The target was an OmpA family protein from Persicimonas caeni.

Target sequence: MEKIYFDTNRATIRERSHRILDEIVTVLRTHPEIAKVRVEGHTDSKGSDAHNLELSQKRADAVVGYLVEKGIDASRLEAKGYGETKPIADNGTAEGREKNRRVTFTILEGEEEAKVETEDVETK

Starting nanobody (VHH), numbered sequentially along the chain: EVQLVESGGGQVETGGSLRLSCQASGSLSSISFMAWFRQRPGKEREFVATIFFAEDFATYGSSVKGRFTISRDNAKSTVYLQMNSLKPEDTAVYYCYAYRSGVQSWGQGTQVTVSS

All structures and binding effects described here were computed, not measured.

## Round 1: Position 99

Owing to an edit of Y to S at position 99, in the binder's CDR3, the complex was predicted to weaken greatly. The tyrosine had rested against the target's V64 and A74, whereas the serine variant could not be placed reliably. Serine was probably too small to cover that nonpolar patch. The starting design remained the baseline.

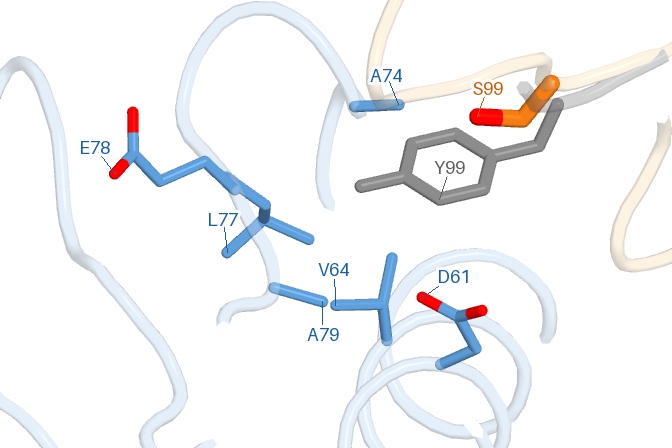
Y to S at position 99, laid onto the earlier pose, with the old side chain in gray, the new one in orange and target residues, including V64 and A74, in blue. Dashes in these pictures mark polar contacts in a single prediction; some don't hold up in repeat predictions, and the text doesn't count them.

## Round 2: Position 32

With S to D at position 32, in CDR1, predicted affinity fell steeply. S32 had touched the target's D61 and hydrogen-bonded to it, and no trustworthy binding arrangement emerged with aspartate. Repulsion between two neighboring carboxylates was the likely cause, and the edit was dropped.

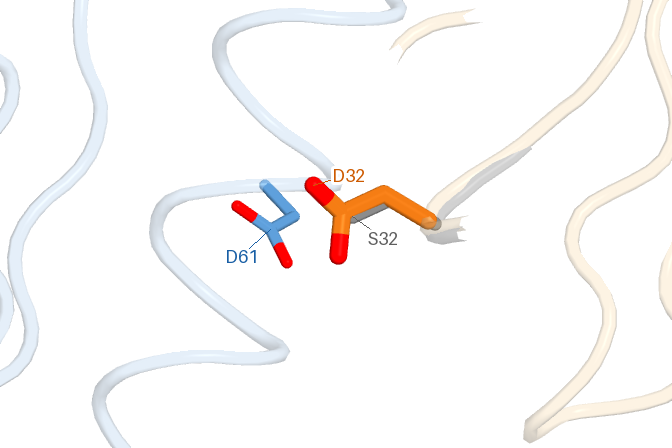
S to D at position 32, overlaid on the earlier pose beside the target's D61.

## Round 3: Positions 52 and 57

The variant with F to Y at both positions 52 and 57, in CDR2, was expected to bind much more strongly than the baseline. Y52 still lay against A62 and G65 on a target helix, and it added a hydrogen bond to the target's E69. Y57 rested on the target's T12, as phenylalanine had.

Tyrosine can keep a ring's packing while offering a hydroxyl to a polar neighbor, so the new bond was a plausible source of the gain. Neither edit was tested alone, however. Both were carried into the new baseline.

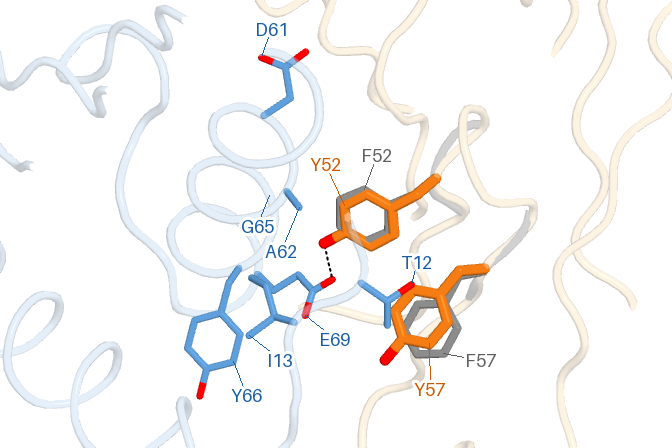
F to Y at positions 52 and 57, with target residues including T12, A62, G65 and E69.

## Round 4: Position 55

E to D at position 55, in CDR2, left the modelled complex much weaker. E55 had lain along R10 and A11 in a target loop, forming a salt bridge with the first and a hydrogen bond to the backbone of the second. Aspartate kept the salt bridge but traded the rest for a hydrogen bond to the target's T12, while the binder's F33 lost contact with the target's V64. In this baseline, the same charge on a shorter side chain was apparently not enough, so E55 stayed.

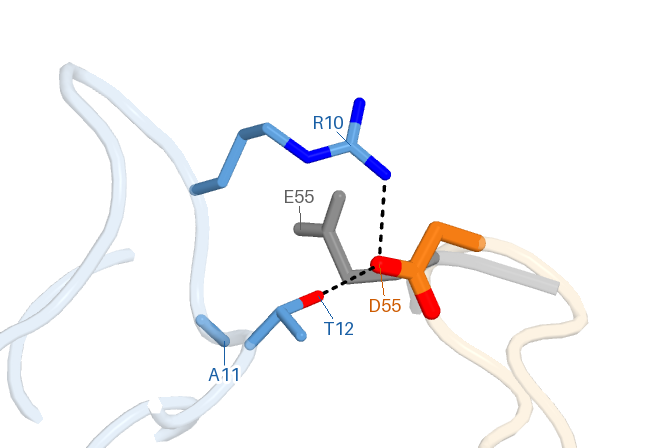
E to D at position 55, beside the target's R10, A11 and T12.

## Round 5: Positions 57 and 99

Under Y to S at position 57 and Y to W at position 99, computed affinity went down sharply. S57 no longer reached the target's T12. W99 kept the target's V64 but left A74, instead touching and hydrogen-bonding to D61.

Elsewhere, the binder's E55 shifted onto T12, giving up its packing with R10 and its bond to A11, and the binder's F33 came away from V64. The disturbance seemed widespread, and neither edit could be blamed alone. Both were discarded.

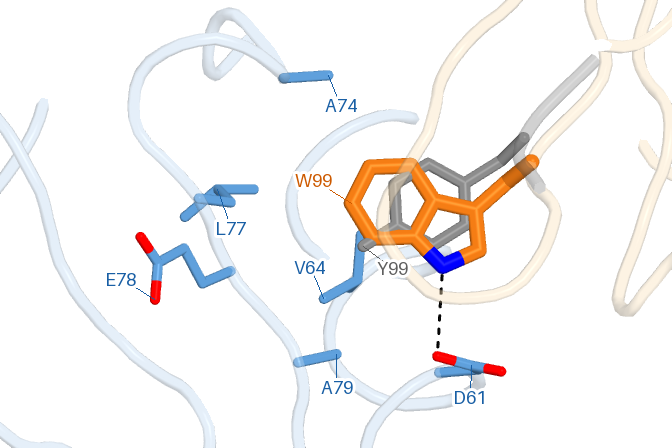
Y to W at position 99, with target residues including D61, V64 and A74.

## Round 6: Position 32

The variant with S to A at position 32 was predicted to bind on par with the baseline. Alanine still touched the target's D61 but could not make serine's hydrogen bond. That bond therefore seemed to add little, suggesting that the trouble in round 2 came from aspartate's charge or bulk. The baseline kept serine.

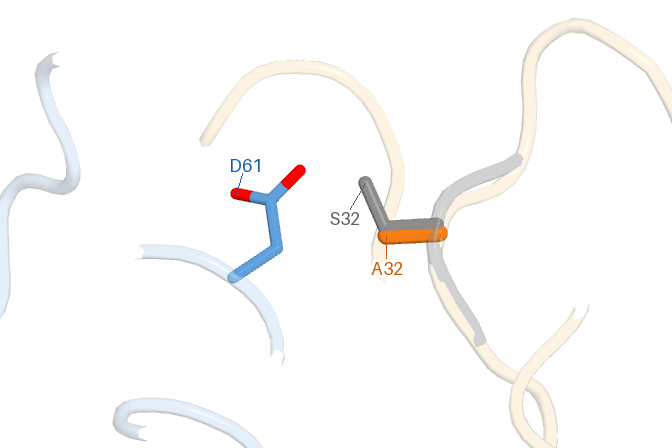
S to A at position 32, next to the target's D61.

## Round 7: Position 57

Owing to Y to L at position 57, the modelled complex weakened markedly. Leucine only grazed the target's T12, where the ring had sat. The binder's F33 lost the target's V64, and the binder's Y99 exchanged the target's A74 for contact with D61 and a bond to the A79 backbone. A flat ring may have seated the nanobody better than a branched hydrophobic chain did. Y57 was retained.

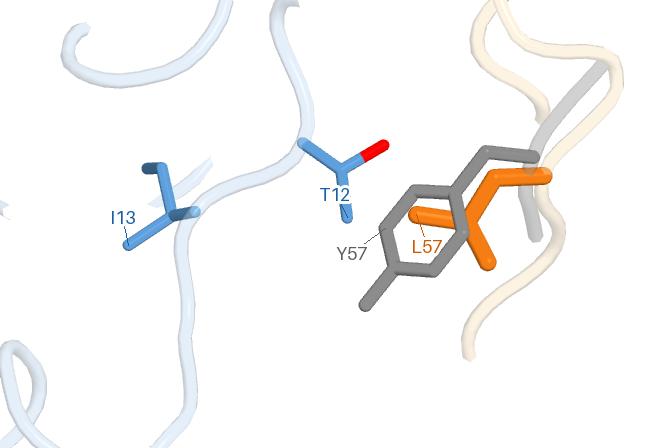
Y to L at position 57, near the target's T12 and I13.

## Round 8: Position 33

With F to M at position 33, in CDR1, predicted affinity dropped far below the baseline's. F33 had covered the target's V64 and G65, and the methionine variant found no dependable fit. Glycine leaves a shallow spot on a helix, which a rigid ring probably filled better than a flexible chain. The edit was set aside.

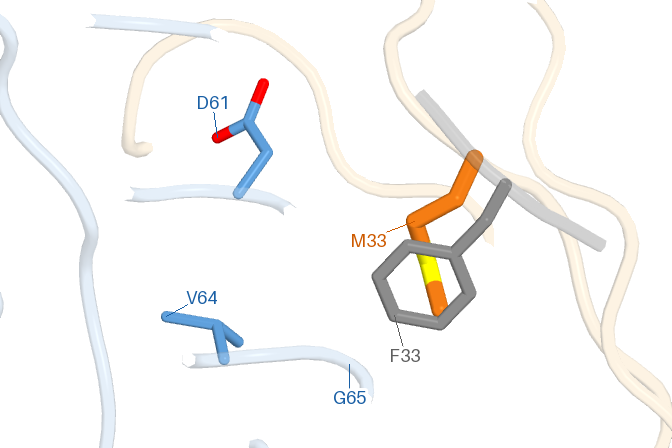
F to M at position 33, with the target's D61, V64 and G65.

## Round 9: Position 104

The variant carrying Q to R at position 104, in CDR3, was expected to bind far more weakly. Q104 had hydrogen-bonded to the target's D73 and to the backbone of A74, against which it also packed. Arginine might have paired with D73, yet the variant's placement was uncertain. Perhaps the site suited the shorter amide, which can both donate and accept hydrogen bonds. Glutamine stayed.

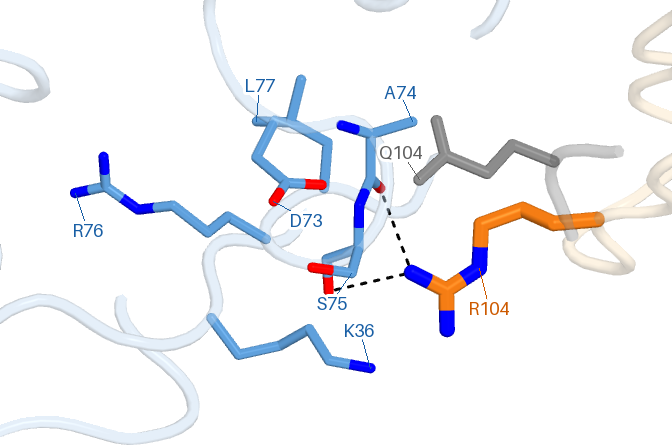
Q to R at position 104, with target residues including K36, D73, A74 and R76.

## Round 10: Position 55

As a result of E to W at position 55, the complex was computed to be much weaker. Tryptophan touched the target's A11, K58 and A62 and hydrogen-bonded to T12, but the salt bridge to R10 and the bond to the A11 backbone were gone. A bulky, uncharged ring presumably suited this polar, positively charged area poorly despite its new contacts. The baseline was unchanged.

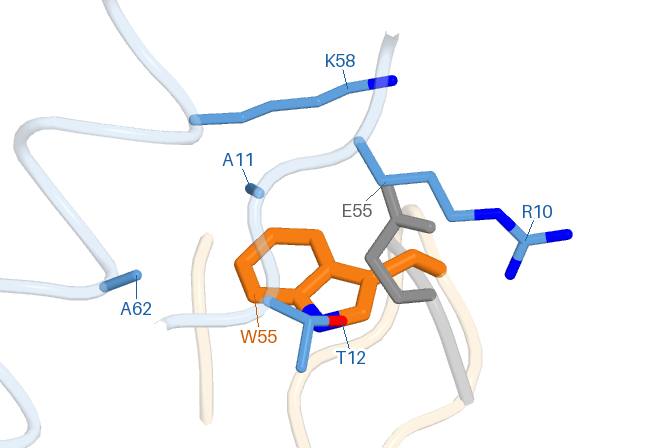
E to W at position 55, among the target's R10, A11, T12, K58 and A62.

## Round 11: Position 97

Under Y to R at position 97, in CDR3, predicted affinity fell a long way. Y97 had leaned on the target's V68, and no reliable complex was obtained with arginine. Burying a charge against valine would cost hydration and return little, which may explain the result. The edit was not kept.

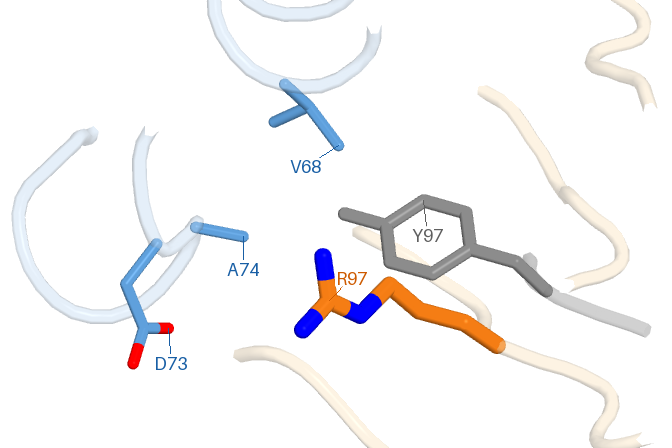
Y to R at position 97, with the target's V68, D73 and A74.

## Round 12: Positions 32 and 50

The variant combining S to R at position 32 with T to E at position 50, in CDR2, was predicted to bind much more weakly. S32 and T50 had hydrogen-bonded to the target's D61 and E69, respectively, but the variant had no well-defined position on the target. Glutamate could have repelled E69, and arginine could have crowded D61. The two effects were not separated, and neither edit went forward.

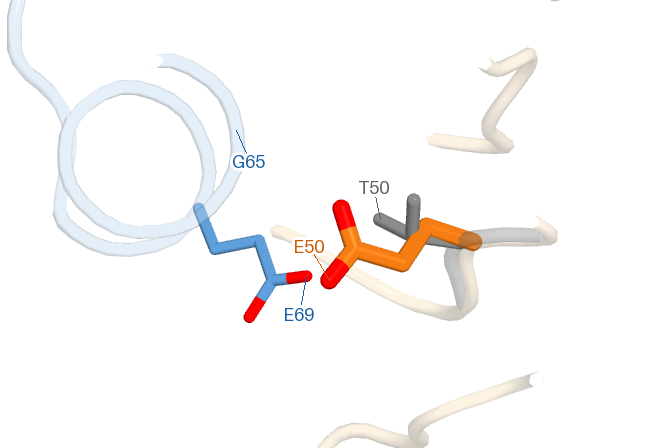
T to E at position 50, superimposed on the earlier pose near the target's G65 and E69.

## Round 13: Position 52

Owing to Y to Q at position 52, the modelled complex weakened severely. Y52 had combined packing against the target's A62 and G65 with a hydrogen bond to E69, whereas the glutamine variant could not be seated with any certainty. Since glutamine can also donate hydrogen bonds, the ring's flat surface and reach were the likelier losses. Tyrosine remained.

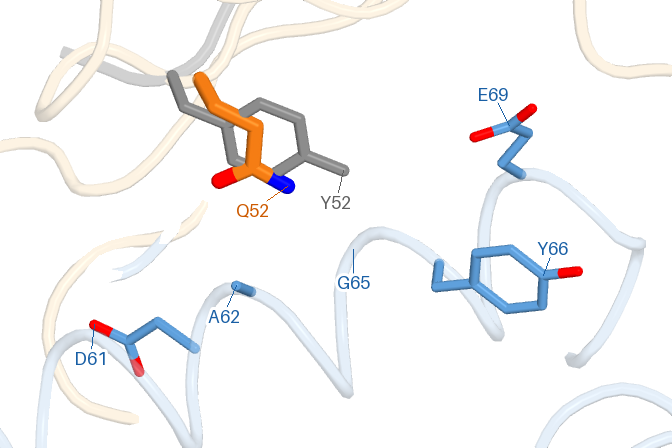
Y to Q at position 52, with target residues including A62, G65, Y66 and E69.

## Round 14: Positions 57 and 59

With Y to S at position 57 and T to N at position 59, both in CDR2, computed affinity went down. N59 preserved threonine's hydrogen bond to the target's E69 and also packed against it, as the binder's T50 now did. S57, however, lost the target's T12. The missing ring was a reasonable suspect given round 7, although the pairing left each edit's share unknown. Both were dropped.

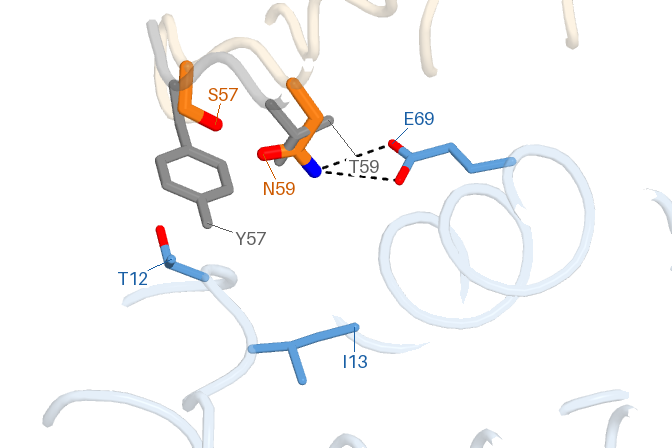
T to N at position 59 and Y to S at position 57, with the target's T12, I13 and E69.

## Round 15: Position 102

The variant with G to N at position 102, in CDR3, was expected to bind more strongly than the baseline. Glycine had merely brushed the target's L77. Asparagine settled against E78 and A79 on that target strand and hydrogen-bonded to the A79 backbone. An amide pairs readily with exposed backbone groups, and here it probably helped by extending the interface. This variant became the baseline.

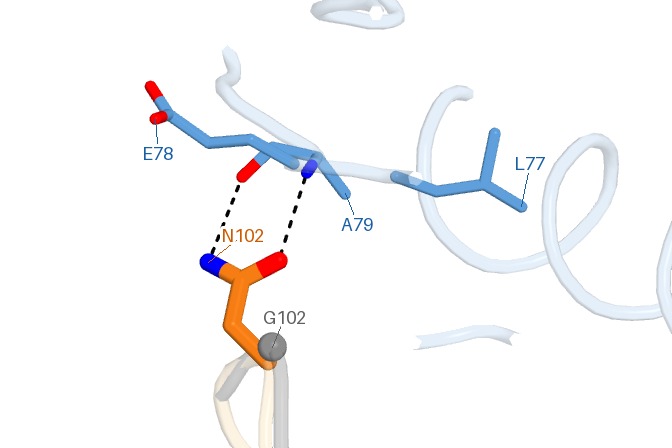
G to N at position 102, beside the target's L77, E78 and A79.

## Round 16: Positions 29 and 101

After S to D at position 29, in CDR1, and S to G at position 101, in CDR3, the complex was predicted to hold about as before. Neither position engaged the target consistently with either residue, which likely explained the tolerance. Neither edit was adopted.

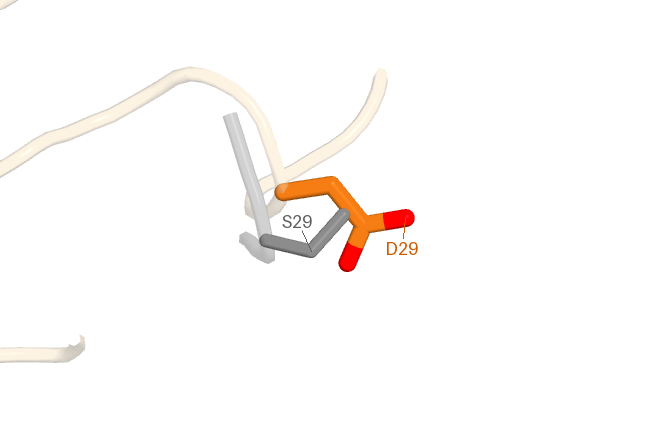
S to D at position 29, with no target residue near enough to be drawn.

## Round 17: Position 97

Under Y to G at position 97, predicted affinity declined. Removing the ring ended its contact with the target's V68. The binder's Y99 also left the target's A74, and the binder's Q104 lost its hydrogen bond to the target's D73. Y97 thus appeared both to cover the valine and to steady other CDR3 contacts, and it stayed in the baseline.

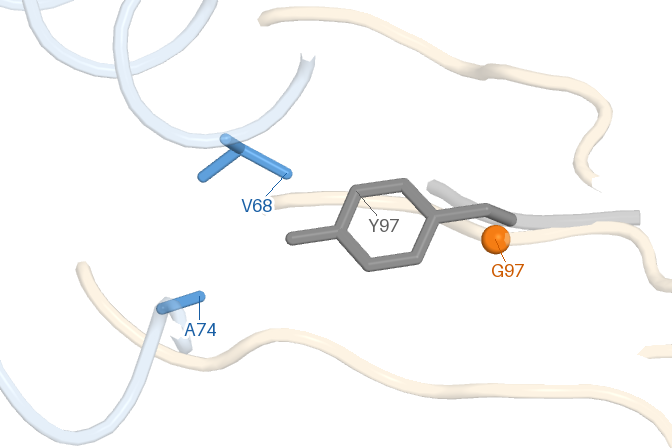
Y to G at position 97, with the target's V68 and A74.

## Round 18: Positions 32 and 55

The variant with S to A at position 32 and E to D at position 55 was computed to bind about as well as the baseline. A32 touched the target's D61 without serine's hydrogen bond. D55 gave up glutamate's contacts with the target's R10 and A11, including the salt bridge, and hydrogen-bonded to T12.

The contacts did not explain why aspartate cost so much in round 4 and so little here. The binder now also carried A32 and N102, so the effect may have depended on the rest of the sequence. The pair was not carried forward.

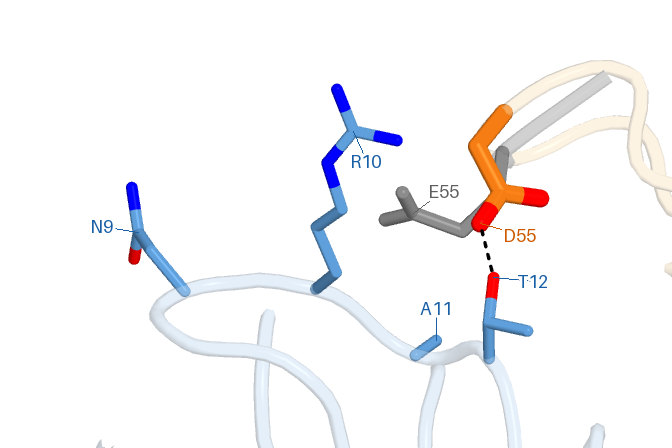
E to D at position 55, near the target's N9, R10, A11 and T12.

## Round 19: Position 58

With A to P at position 58, in CDR2, the modelled complex stayed about as strong as before. Neither residue made lasting contact with the target. The binder's E55 gained hydrogen bonds to the side chain and backbone of the target's T12, possibly because proline adjusted the loop, but these brought no clear benefit. The baseline kept alanine.

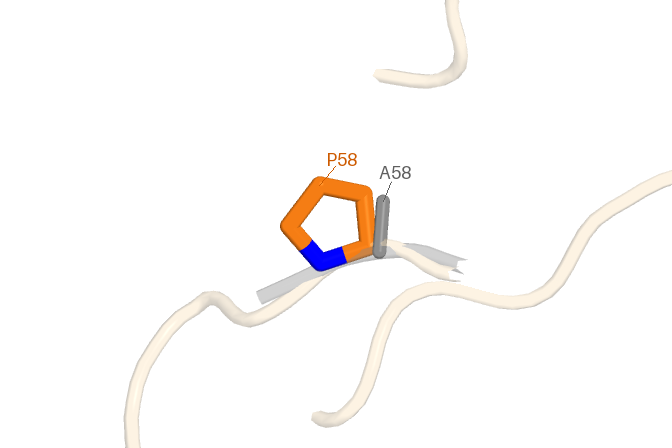
A to P at position 58, with no target residue close enough to appear.

## The final design and what the target favored

The best design was the one from round 15, predicted to bind far more strongly than the start. It carried F to Y at positions 52 and 57 and G to N at position 102.

Final sequence: EVQLVESGGGQVETGGSLRLSCQASGSLSSISFMAWFRQRPGKEREFVATIYFAEDYATYGSSVKGRFTISRDNAKSTVYLQMNSLKPEDTAVYYCYAYRSNVQSWGQGTQVTVSS

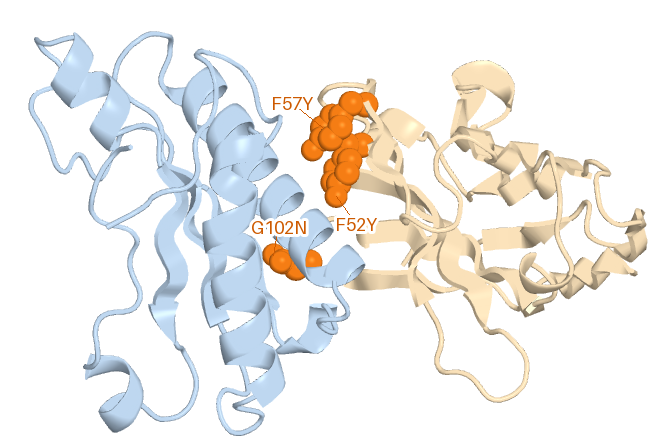
The whole final complex, with the target in pale blue, the binder in pale orange and the side chains that differ from the start as orange spheres.

Its confidently modelled interface centered on aromatic side chains laid along a target helix. The binder's F33 covered V64 and G65, its Y52 covered A62 and G65, its Y97 met V68, and its Y99 spanned V64 and A74. Framework residues F37 and F47 touched the target's V68 and E69, respectively, but were never varied. The predictions favored phenylalanine at 33 and tyrosine at 52, 97 and 99, along with a ring at 57 against the target's T12.

Around those rings, the predictions favored polar groups of suitable reach. The binder's T50, Y52 and T59 all hydrogen-bonded to the target's E69, and Y52 also reached the backbone of the target's Y66. Asparagine suited position 102 beside the target's A79 backbone, and glutamine suited 104 beside D73. Position 32 accepted a small, neutral serine or alanine. Glutamate was the most dependable choice at 55, facing the target's R10, with aspartate tolerated in only one setting.

The predictions argued against replacing the rings with small, flexible or charged residues, placing acids next to the target's D61 or possibly E69, and putting tryptophan at 55 or arginine at 104. Edits at 29, 58 and 101, which did not engage the target, made little predicted difference.